The target is a DUF1990 domain-containing protein from Streptomycetaceae.

Target sequence: MRNLTYDDVGITAKGGPVPPGFHKLQLRTPLGLDTYDRAAEALFTWKMHRATPFIRVPGHTPRAAPGVQVSLRAGPLTAPCEVVWTVNETHRTGFAYGTLTGHPECGEEAFVLERRPDDTTDFVIIAISRSSAWYATALGPAGRLLQRAVALQYAKSLKNLARSR

Starting minibinder sequence: MSKEELKKAVKDAAAQFLKDIDDYEKKGEKAADAAKKSYDAYTKALKEYDDSFDVNSNENLPPILGLTLGVYHYADVQLKKAAAR

Structure prediction before any mutation:
């Protein structure tokens, strides 16, 4: 049963225009040589999320796959999500989740690894979202700054995990 | 400004905003302009601090992330209370 709070499910996989009222965040972080497989494992098993300060993932959460629901905790905030797509290609893998009822945002966030011909890997975070409106509250700017801070911390966590041998 | 001065500016602006959002919850529309003004000051201070931050830096992001999560949560609670009265 689906409780997603936005209409354009899969929008982070498409290159289309950002819907009215939504904002796009895109962050690309080079992970370095020989990082692809470790980074993919850390992503799909939620290790990146768990390594990120203030972020908690329930211990029983299965590997990311379409339909998997995860109740993320960001400090005192509860952020329920559902995985809406995965990609598993030779040089590109990742997944996205979308927001469920109760999430402070409405939208979708994707985590994608892109393996280059020289065997270096980039980590790409794409978020297309807006604040849950509590009927158009003024918290939007703070929410966008928070989203960026969390994304930067995700990228740092994954870089550390992927470069550890 | 030094990163410590920027961090202090964020903390001070956050404290003022938390007081004003609390006042808004109690007094309603009469306190809305003050809450908006302190919110704008807080997000400005936060942006200036965030702009000083490098992805490769190990410092200062986790404490400010914790503060921002707390401020967002408290403001959300107070706005929901104000809407329900």
């Amino acid at each position: 049963m689906r409780n997603l709070t936005y209409d354009d499910v899969g929008i982070t996989a498409k290159g289309g225009p950002v819907p009215p009222g939504f904002h796009k965040l895109q962050l690309r972080t080079p992970l370095g040589l020989d990082t692809y497989d470790r980074a993919a494992e850390a992503l799909f098993t939620w290790k990146m999320h768990r390594a990120t300060p203030f972020i908690r993932v329930p211990g029983h959460t299965p590997r990311a796959a379409p339909g998997v629901q995860v109740s993320l905790r960001a400090g005192p905030l509860t952020a329920p999500c559902e995985v809406v797509w995965t990609v598993n290609e030779t040089h590109r893998t990742g997944f996205a989740y979308g927001t469920l009822t109760g999430h402070p945002e409405c939208g979708e966030e994707a985590f994608v690894l892109e393996r280059r011909p020289d065997d270096t890997t980039d980590f790409v975070i794409i978020a297309i979202s807006r604040s849950s409106a509590w009927y158009a509250t003024a918290l939007g700017p703070a929410g966008r700054l928070l989203q960026r801070a969390v994304a930067l911390q995700y990228a740092k966590s994954l870089k550390n995990l992927a470069r550890s041998r | 400004m030094s990163k410590e001065e920027l961090k202090k500016a964020v903390k001070d602006a956050a404290a003022q905003f938390l007081k004003d959002i609390d006042d808004y919850e109690k007094k309603g529309e009469k306190a809305a302009d003050a809450a908006k003004k302190s919110y704008d000051a807080y997000t400005k201070a936060l942006k200036e601090y965030d702009d000083s931050f490098d992805v490769n830096s190990n410092e200062n992001l986790p404490p400010i992330l914790g503060l921002t999560l707390g401020v967002y949560h408290y403001a959300d609670v107070q706005l929901k209370k104000a809407a329900a009265r």

Every structure and outcome here is a computed prediction, not a measurement.

## Variant 1: L61R and L69E

Problem: In the binder's third helix, L61 rests on target L152 and Q153, and L69 on target F54, A74 and L146. With the starting design as the baseline, is the predicted effect of L61R plus L69E on affinity positive, negative or null?

Solution: Negative. The variant has no reliable modelled pose. Burying charges against largely nonpolar surfaces is probably costly, though either substitution could be responsible.

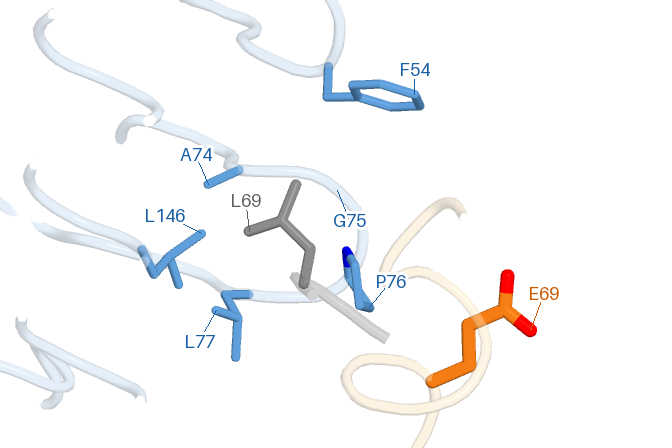
L69E overlaid on the baseline pose near target F54, A74 and L146, with the old side chain gray, the new one orange and target residues blue. In every panel, a dashed line is a polar contact in that particular model; the discussion ignores those that don't recur across predictions.

## Variant 2: Y39I and L61F

Problem: Y39, in the binder's second helix, lies against target P141 and hydrogen-bonds to the backbone of target A138, L139 and A142. Binder L61 touches target L152 and Q153. How does the Y39I, L61F variant stack up against the baseline on predicted binding?

Solution: Behind it. Its placement is uncertain. Isoleucine lacks tyrosine's hydrogen-bonding hydroxyl, and phenylalanine may fit poorly in a leucine's space.

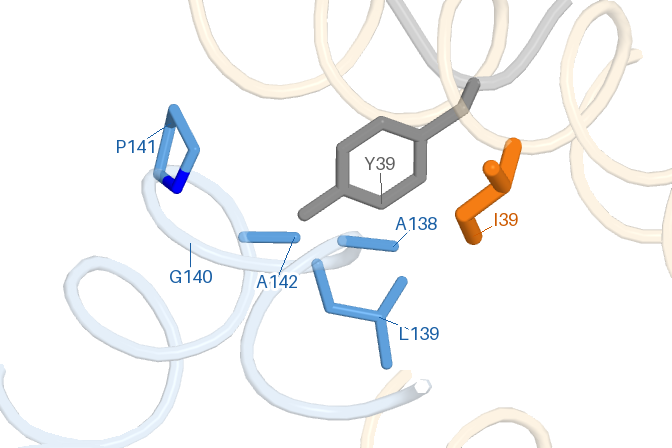
Y39I beside target A138, L139, P141 and A142.

## Variant 3: H73Y

Problem: H73, in the binder's third helix, meets target P76 and L77. After H73Y, is the design predicted to be a worse binder than the baseline?

Solution: Yes, it is predicted to bind worse. No dependable pose emerges, but the larger ring may be awkward at this edge of the site.

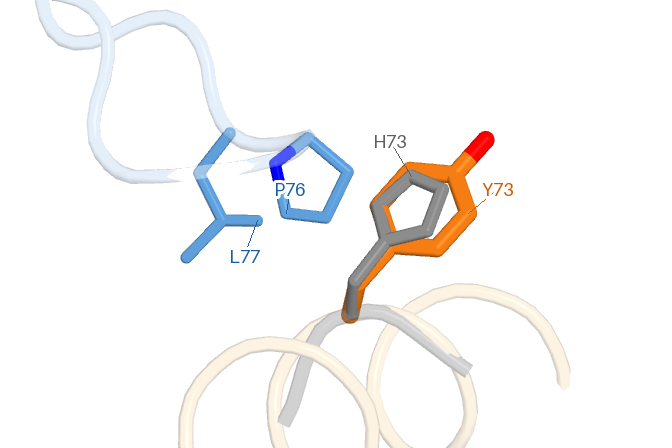
H73Y beside target P76 and L77.

## Variant 4: Y72W and H73M

Problem: Binder Y72 lies against target L77, A142, G143 and L146, and binder H73 against target P76 and L77. Can the Y72W, H73M variant out-bind the baseline in the prediction?

Solution: No, it falls short. Its contacts cannot be assigned. Tryptophan may be too broad here, or methionine may be a poor stand-in for the histidine ring.

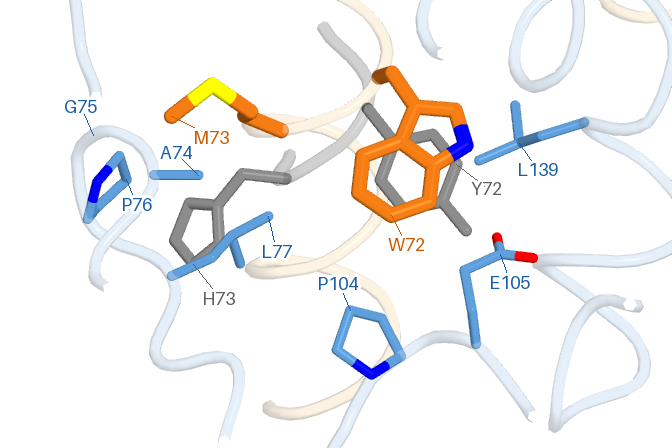
Y72W and H73M near target P76, L77, E105 and L139.

## Variant 5: D76T

Problem: D76, in the binder's third helix, only grazes target L139. How does the D76T variant compare with the baseline in predicted affinity?

Solution: It far outperforms the baseline, and D76T is carried forward. T76 packs against target Y135 and L139. Binder L79 now reaches target W134, while binder F53 and the N58 backbone engage target K156. Binder Y39 loses its hydrogen bond to target A138. Replacing a charge with a small, partly nonpolar side chain likely suits this hydrophobic patch.

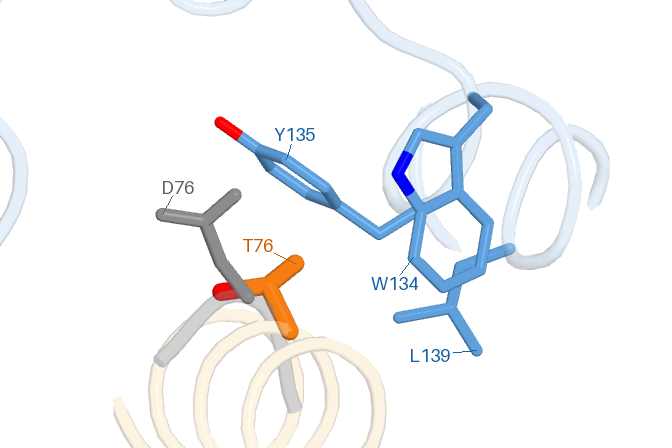
D76T beside target W134, Y135 and L139.

## Variant 6: F53A

Problem: F53, in the loop between the binder's second and third helices, leans on target L152 and K156. How would you describe the impact of F53A on predicted binding?

Solution: Strongly negative, most likely. The model finds no convincing placement, plausibly because a methyl group cannot cover the surface that the ring does.

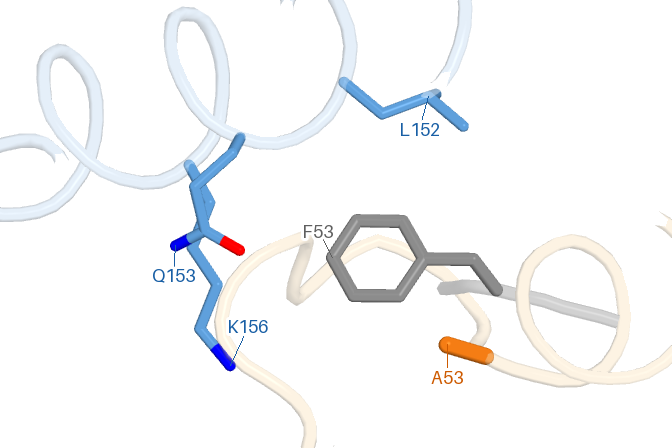
F53A overlaid on the baseline pose near target L152, Q153 and K156.

## Variant 7: V55L and L65V

Problem: The binder's loop residue V55 touches target T29, and its third-helix L65 sits against target F54, A149 and Q153. Is the predicted effect of V55L plus L65V on affinity positive, negative or null?

Solution: Strongly negative. L55 adds target L152, but V65 keeps only target A149. Binder D50 gains a salt bridge to target R148, while binder T43 loses target L145, and binder F53 and N58 lose target K156. Shortening residue 65 seems the likelier cause, though it is not tested alone.

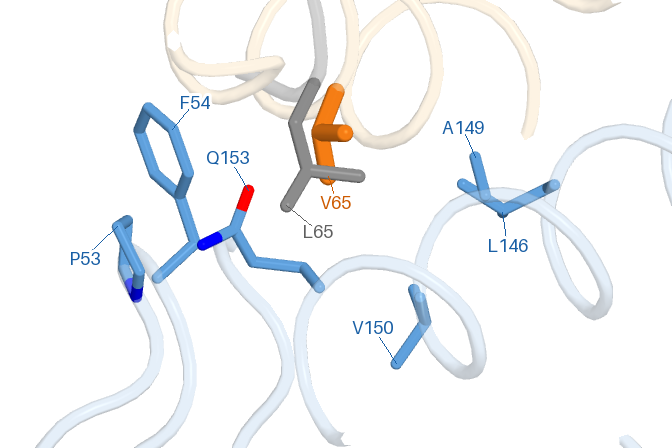
L65V near target F54, A149 and Q153.

## Variant 8: N60I and K80F

Problem: The binder's loop residue N60 hydrogen-bonds to target Q153 and K156, and its third-helix K80 lies on target Y135. How does the N60I, K80F variant stack up against the baseline on predicted binding?

Solution: Far behind it. The pose is unresolved. Isoleucine's side chain cannot make asparagine's hydrogen bonds, a possible cause that this pair does not isolate.

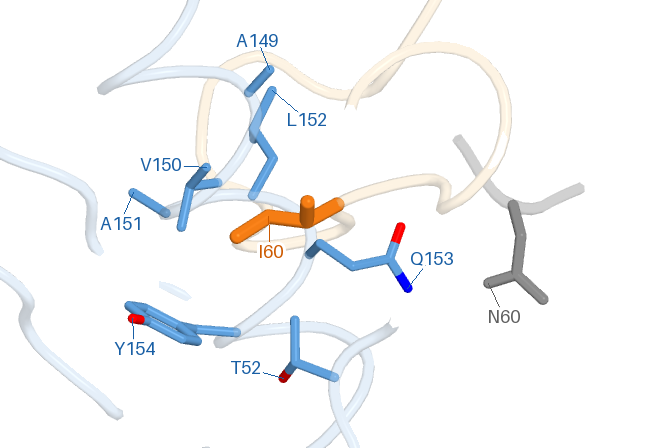
N60I overlaid on the baseline pose near target A149, L152 and Q153.

## Variant 9: N56Q

Problem: N56, in the binder's loop, hydrogen-bonds to target K159. Is the design expected to bind worse than the baseline after N56Q?

Solution: Yes, far worse in the prediction. No trustworthy pose results. Glutamine keeps the amide but adds a carbon, which suggests that reach or local loop shape matters.

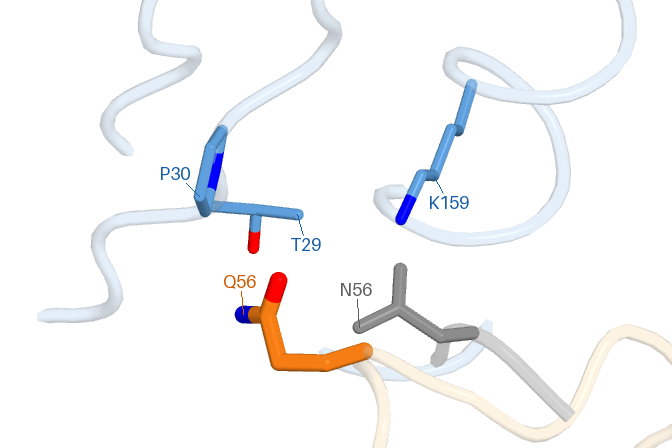
N56Q near target T29, P30 and K159.

## Variant 10: V55M and P62A

Problem: Binder V55 contacts target T29, and P62, early in the binder's third helix, contacts target P53. Can the V55M, P62A variant out-bind the baseline in the prediction?

Solution: Yes, it can, and both substitutions join the baseline. M55 keeps target T29 and adds A155 and K156, while A62 still meets target P53. Binder N58 loses its backbone hydrogen bond to target K156. Methionine's flexible reach may explain the gain, though P62A could contribute.

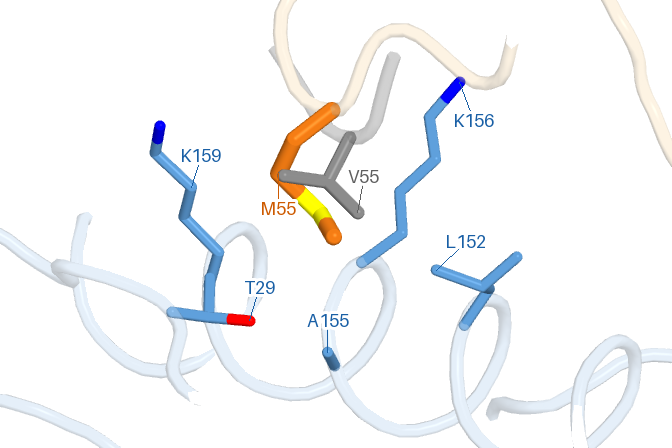
V55M near target T29, A155 and K156.

## Variant 11: A62Y

Problem: Binder A62 rests on target P53. How does the A62Y variant compare with the baseline in predicted affinity?

Solution: It matches the baseline closely, and A62 stays. Y62 also meets only target P53. Binder Y39 and Y72 gain hydrogen bonds to target A138 and E105, respectively, and binder M55 reaches target L152. However, binder T76 loses target Y135 and binder L79 loses target W134, so the changes may cancel.

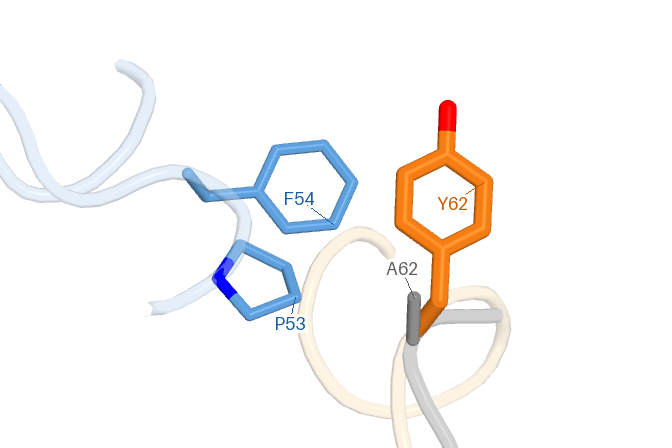
A62Y beside target P53 and F54.

## Variant 12: Y39S and L46E

Problem: In the binder's second helix, Y39 covers target L139, P141 and A142 and hydrogen-bonds to the backbone there, while L46 touches target L145. How would you describe the impact of Y39S plus L46E on predicted binding?

Solution: Very negative, most likely. The binder cannot be placed reliably. Serine is probably too short to replace tyrosine, and glutamate would put a charge against a leucine.

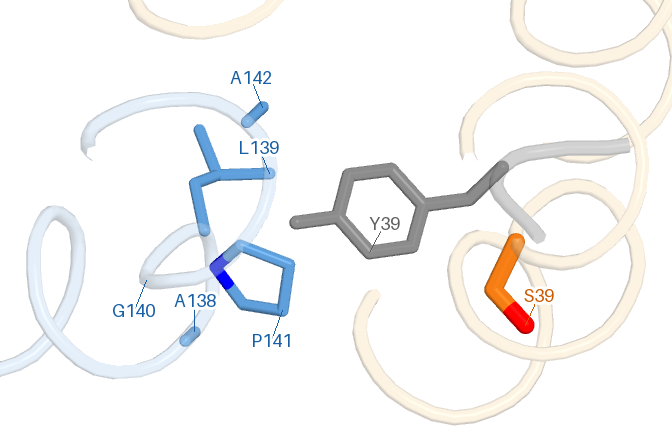
Y39S overlaid on the baseline pose near target L139, P141 and A142.

## Variant 13: K80F

Problem: Binder K80 lies along target Y135. Is the predicted effect of K80F alone on affinity positive, negative or null?

Solution: About null, so K80 stays. F80 keeps the same partner. Binder Y39 regains its hydrogen bond to target A138, but binder Y72, T76 and L79 lose target L77, Y135 and W134, respectively. This tolerance points to N60I as the trouble in variant 8, although the baseline there is different.

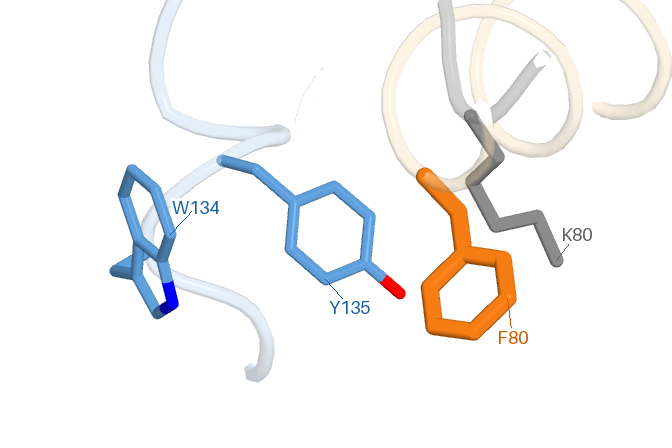
K80F beside target W134 and Y135.

## Variant 14: Y72L and A75I

Problem: Binder Y72 spans target L77, L139, A142, G143 and L146, and binder A75, a helical turn away, touches target L139. How does the Y72L, A75I variant stack up against the baseline on predicted binding?

Solution: Far behind it. There is no firm pose to inspect. Leucine may leave the ring's space underfilled, and isoleucine may crowd target L139.

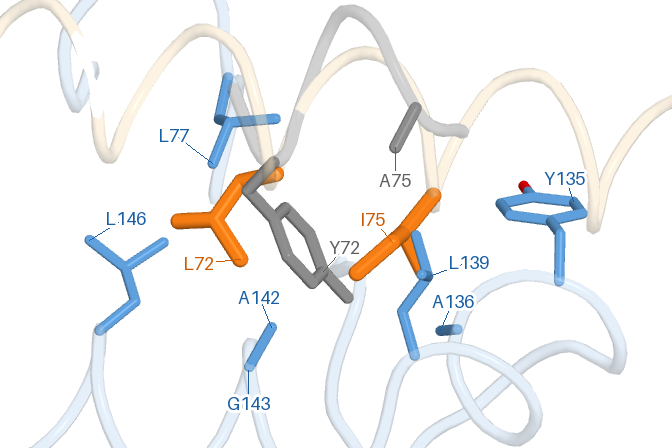
Y72L and A75I overlaid on the baseline pose near target L77, L139 and L146.

## Variant 15: F17V and N56Y

Problem: F17, in the binder's first helix, just brushes target L139, and binder N56 hydrogen-bonds to target K159. Is the design predicted to be a worse binder than the baseline after F17V and N56Y?

Solution: Yes, it is predicted to bind far worse. Its contacts are uncertain. Tyrosine may disrupt the loop's hydrogen bond, and valine may loosen the binder's own core.

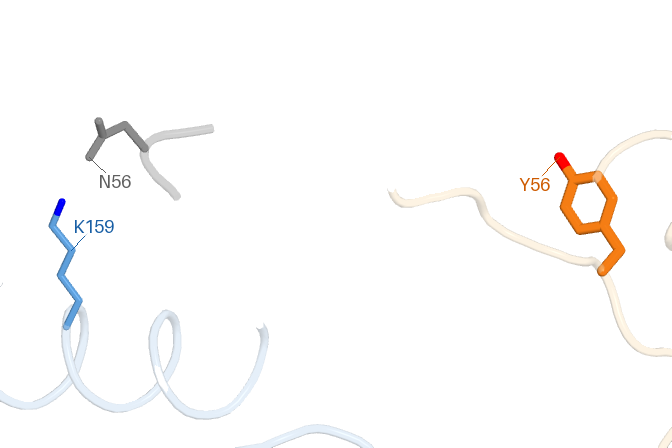
N56Y overlaid on the baseline pose near target K159.

## Variant 16: E59D and A75Y

Problem: The backbone of binder loop residue E59 hydrogen-bonds to target K156, and binder A75 meets target L139. Can the E59D, A75Y variant out-bind the baseline in the prediction?

Solution: No, it falls far short. No clear pose emerges. As in variant 14, bulk at position 75 may clash, but neither variant changes that position alone.

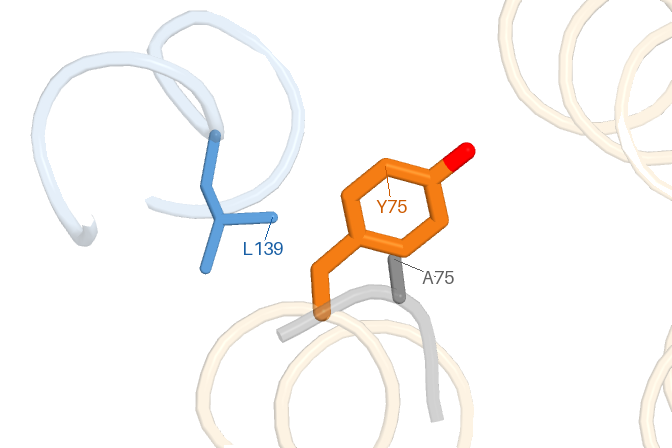
A75Y beside target L139.

## Variant 17: D50L and G70D

Problem: The binder's second-helix D50 only skims target L145, R148, A149 and L152, and its third-helix G70 has no consistent target contact. How does the D50L, G70D variant compare with the baseline in predicted affinity?

Solution: It outperforms the baseline by a wide margin, and both substitutions are kept. L50 settles onto those same target residues, while D70 merely grazes target P76. Binder D51 forms a salt bridge with target R148, and binder M55 and L61 gain target L152. Leucine covering a mostly nonpolar surface is the likely reason, though G70D may help.

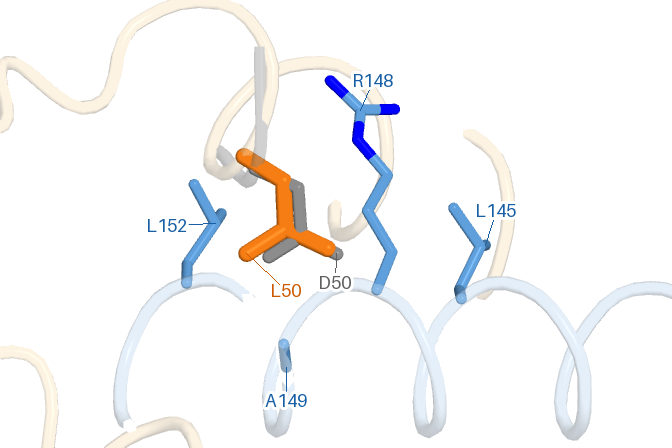
D50L beside target L145, R148, A149 and L152.

## Variant 18: L79W

Problem: L79, late in the binder's third helix, nestles against target W134, Y135 and L139. How would you describe the impact of L79W on predicted binding?

Solution: Sharply negative, most likely. The model gives no dependable complex. Tryptophan is probably too large for a spot that leucine already fills.

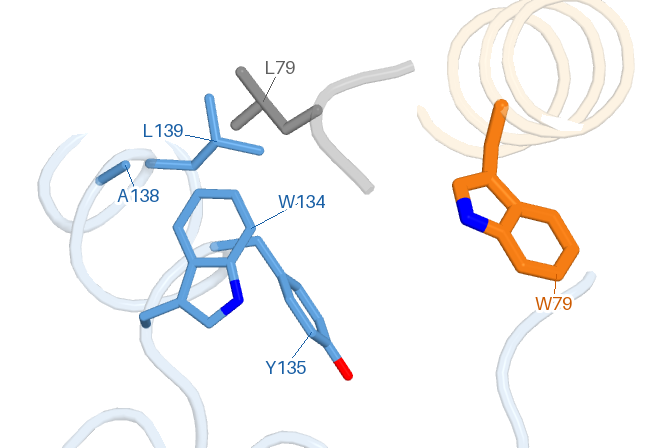
L79W overlaid on the baseline pose near target W134, Y135 and L139.

## The best design

Variant 17 ranks highest, far above the start in predicted binding. It carries D50L, V55M, P62A, G70D and D76T.

Final sequence: MSKEELKKAVKDAAAQFLKDIDDYEKKGEKAADAAKKSYDAYTKALKEYLDSFDMNSNENLAPILGLTLDVYHYATVQLKKAAAR

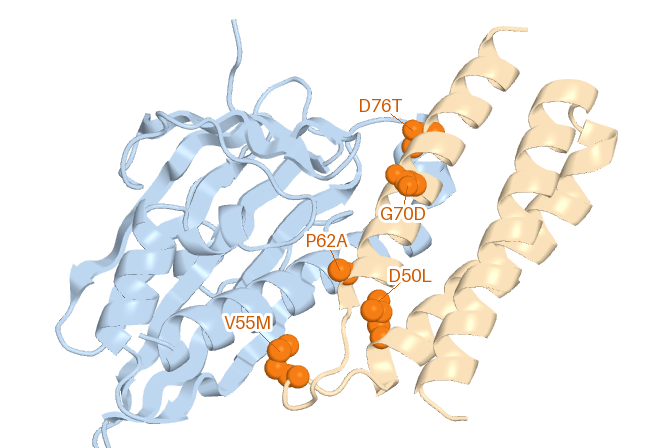
The final complex, with the target pale blue, the binder pale orange and side chains that differ from the start as orange spheres.

## What this target wants

The predictions favor closely fitted nonpolar side chains along the target's helical stretch from W134 to K156. Binder L46 and L50 cover target L145, binder F53, M55 and L61 gather around target L152, and binder T76 and L79 meet target Y135 and L139. Binder L65 and L69 reach target F54, while the rings of binder Y72 and H73 rest on target L77.

They also favor keeping the polar groups around that core: binder Y39 for the target backbone, binder N56 for target K159, binder D51 for target R148, and probably binder N60. Binder positions 62 and 80 tolerate aromatic replacements without a gain.

Single substitutions argue against aspartate at binder position 76, trimming F53, lengthening N56, and enlarging H73 or L79. Paired substitutions suggest, less firmly, avoiding charge at binder positions 46, 50, 61 and 69, smaller side chains at 39, 65 and 72, and bulk at 75.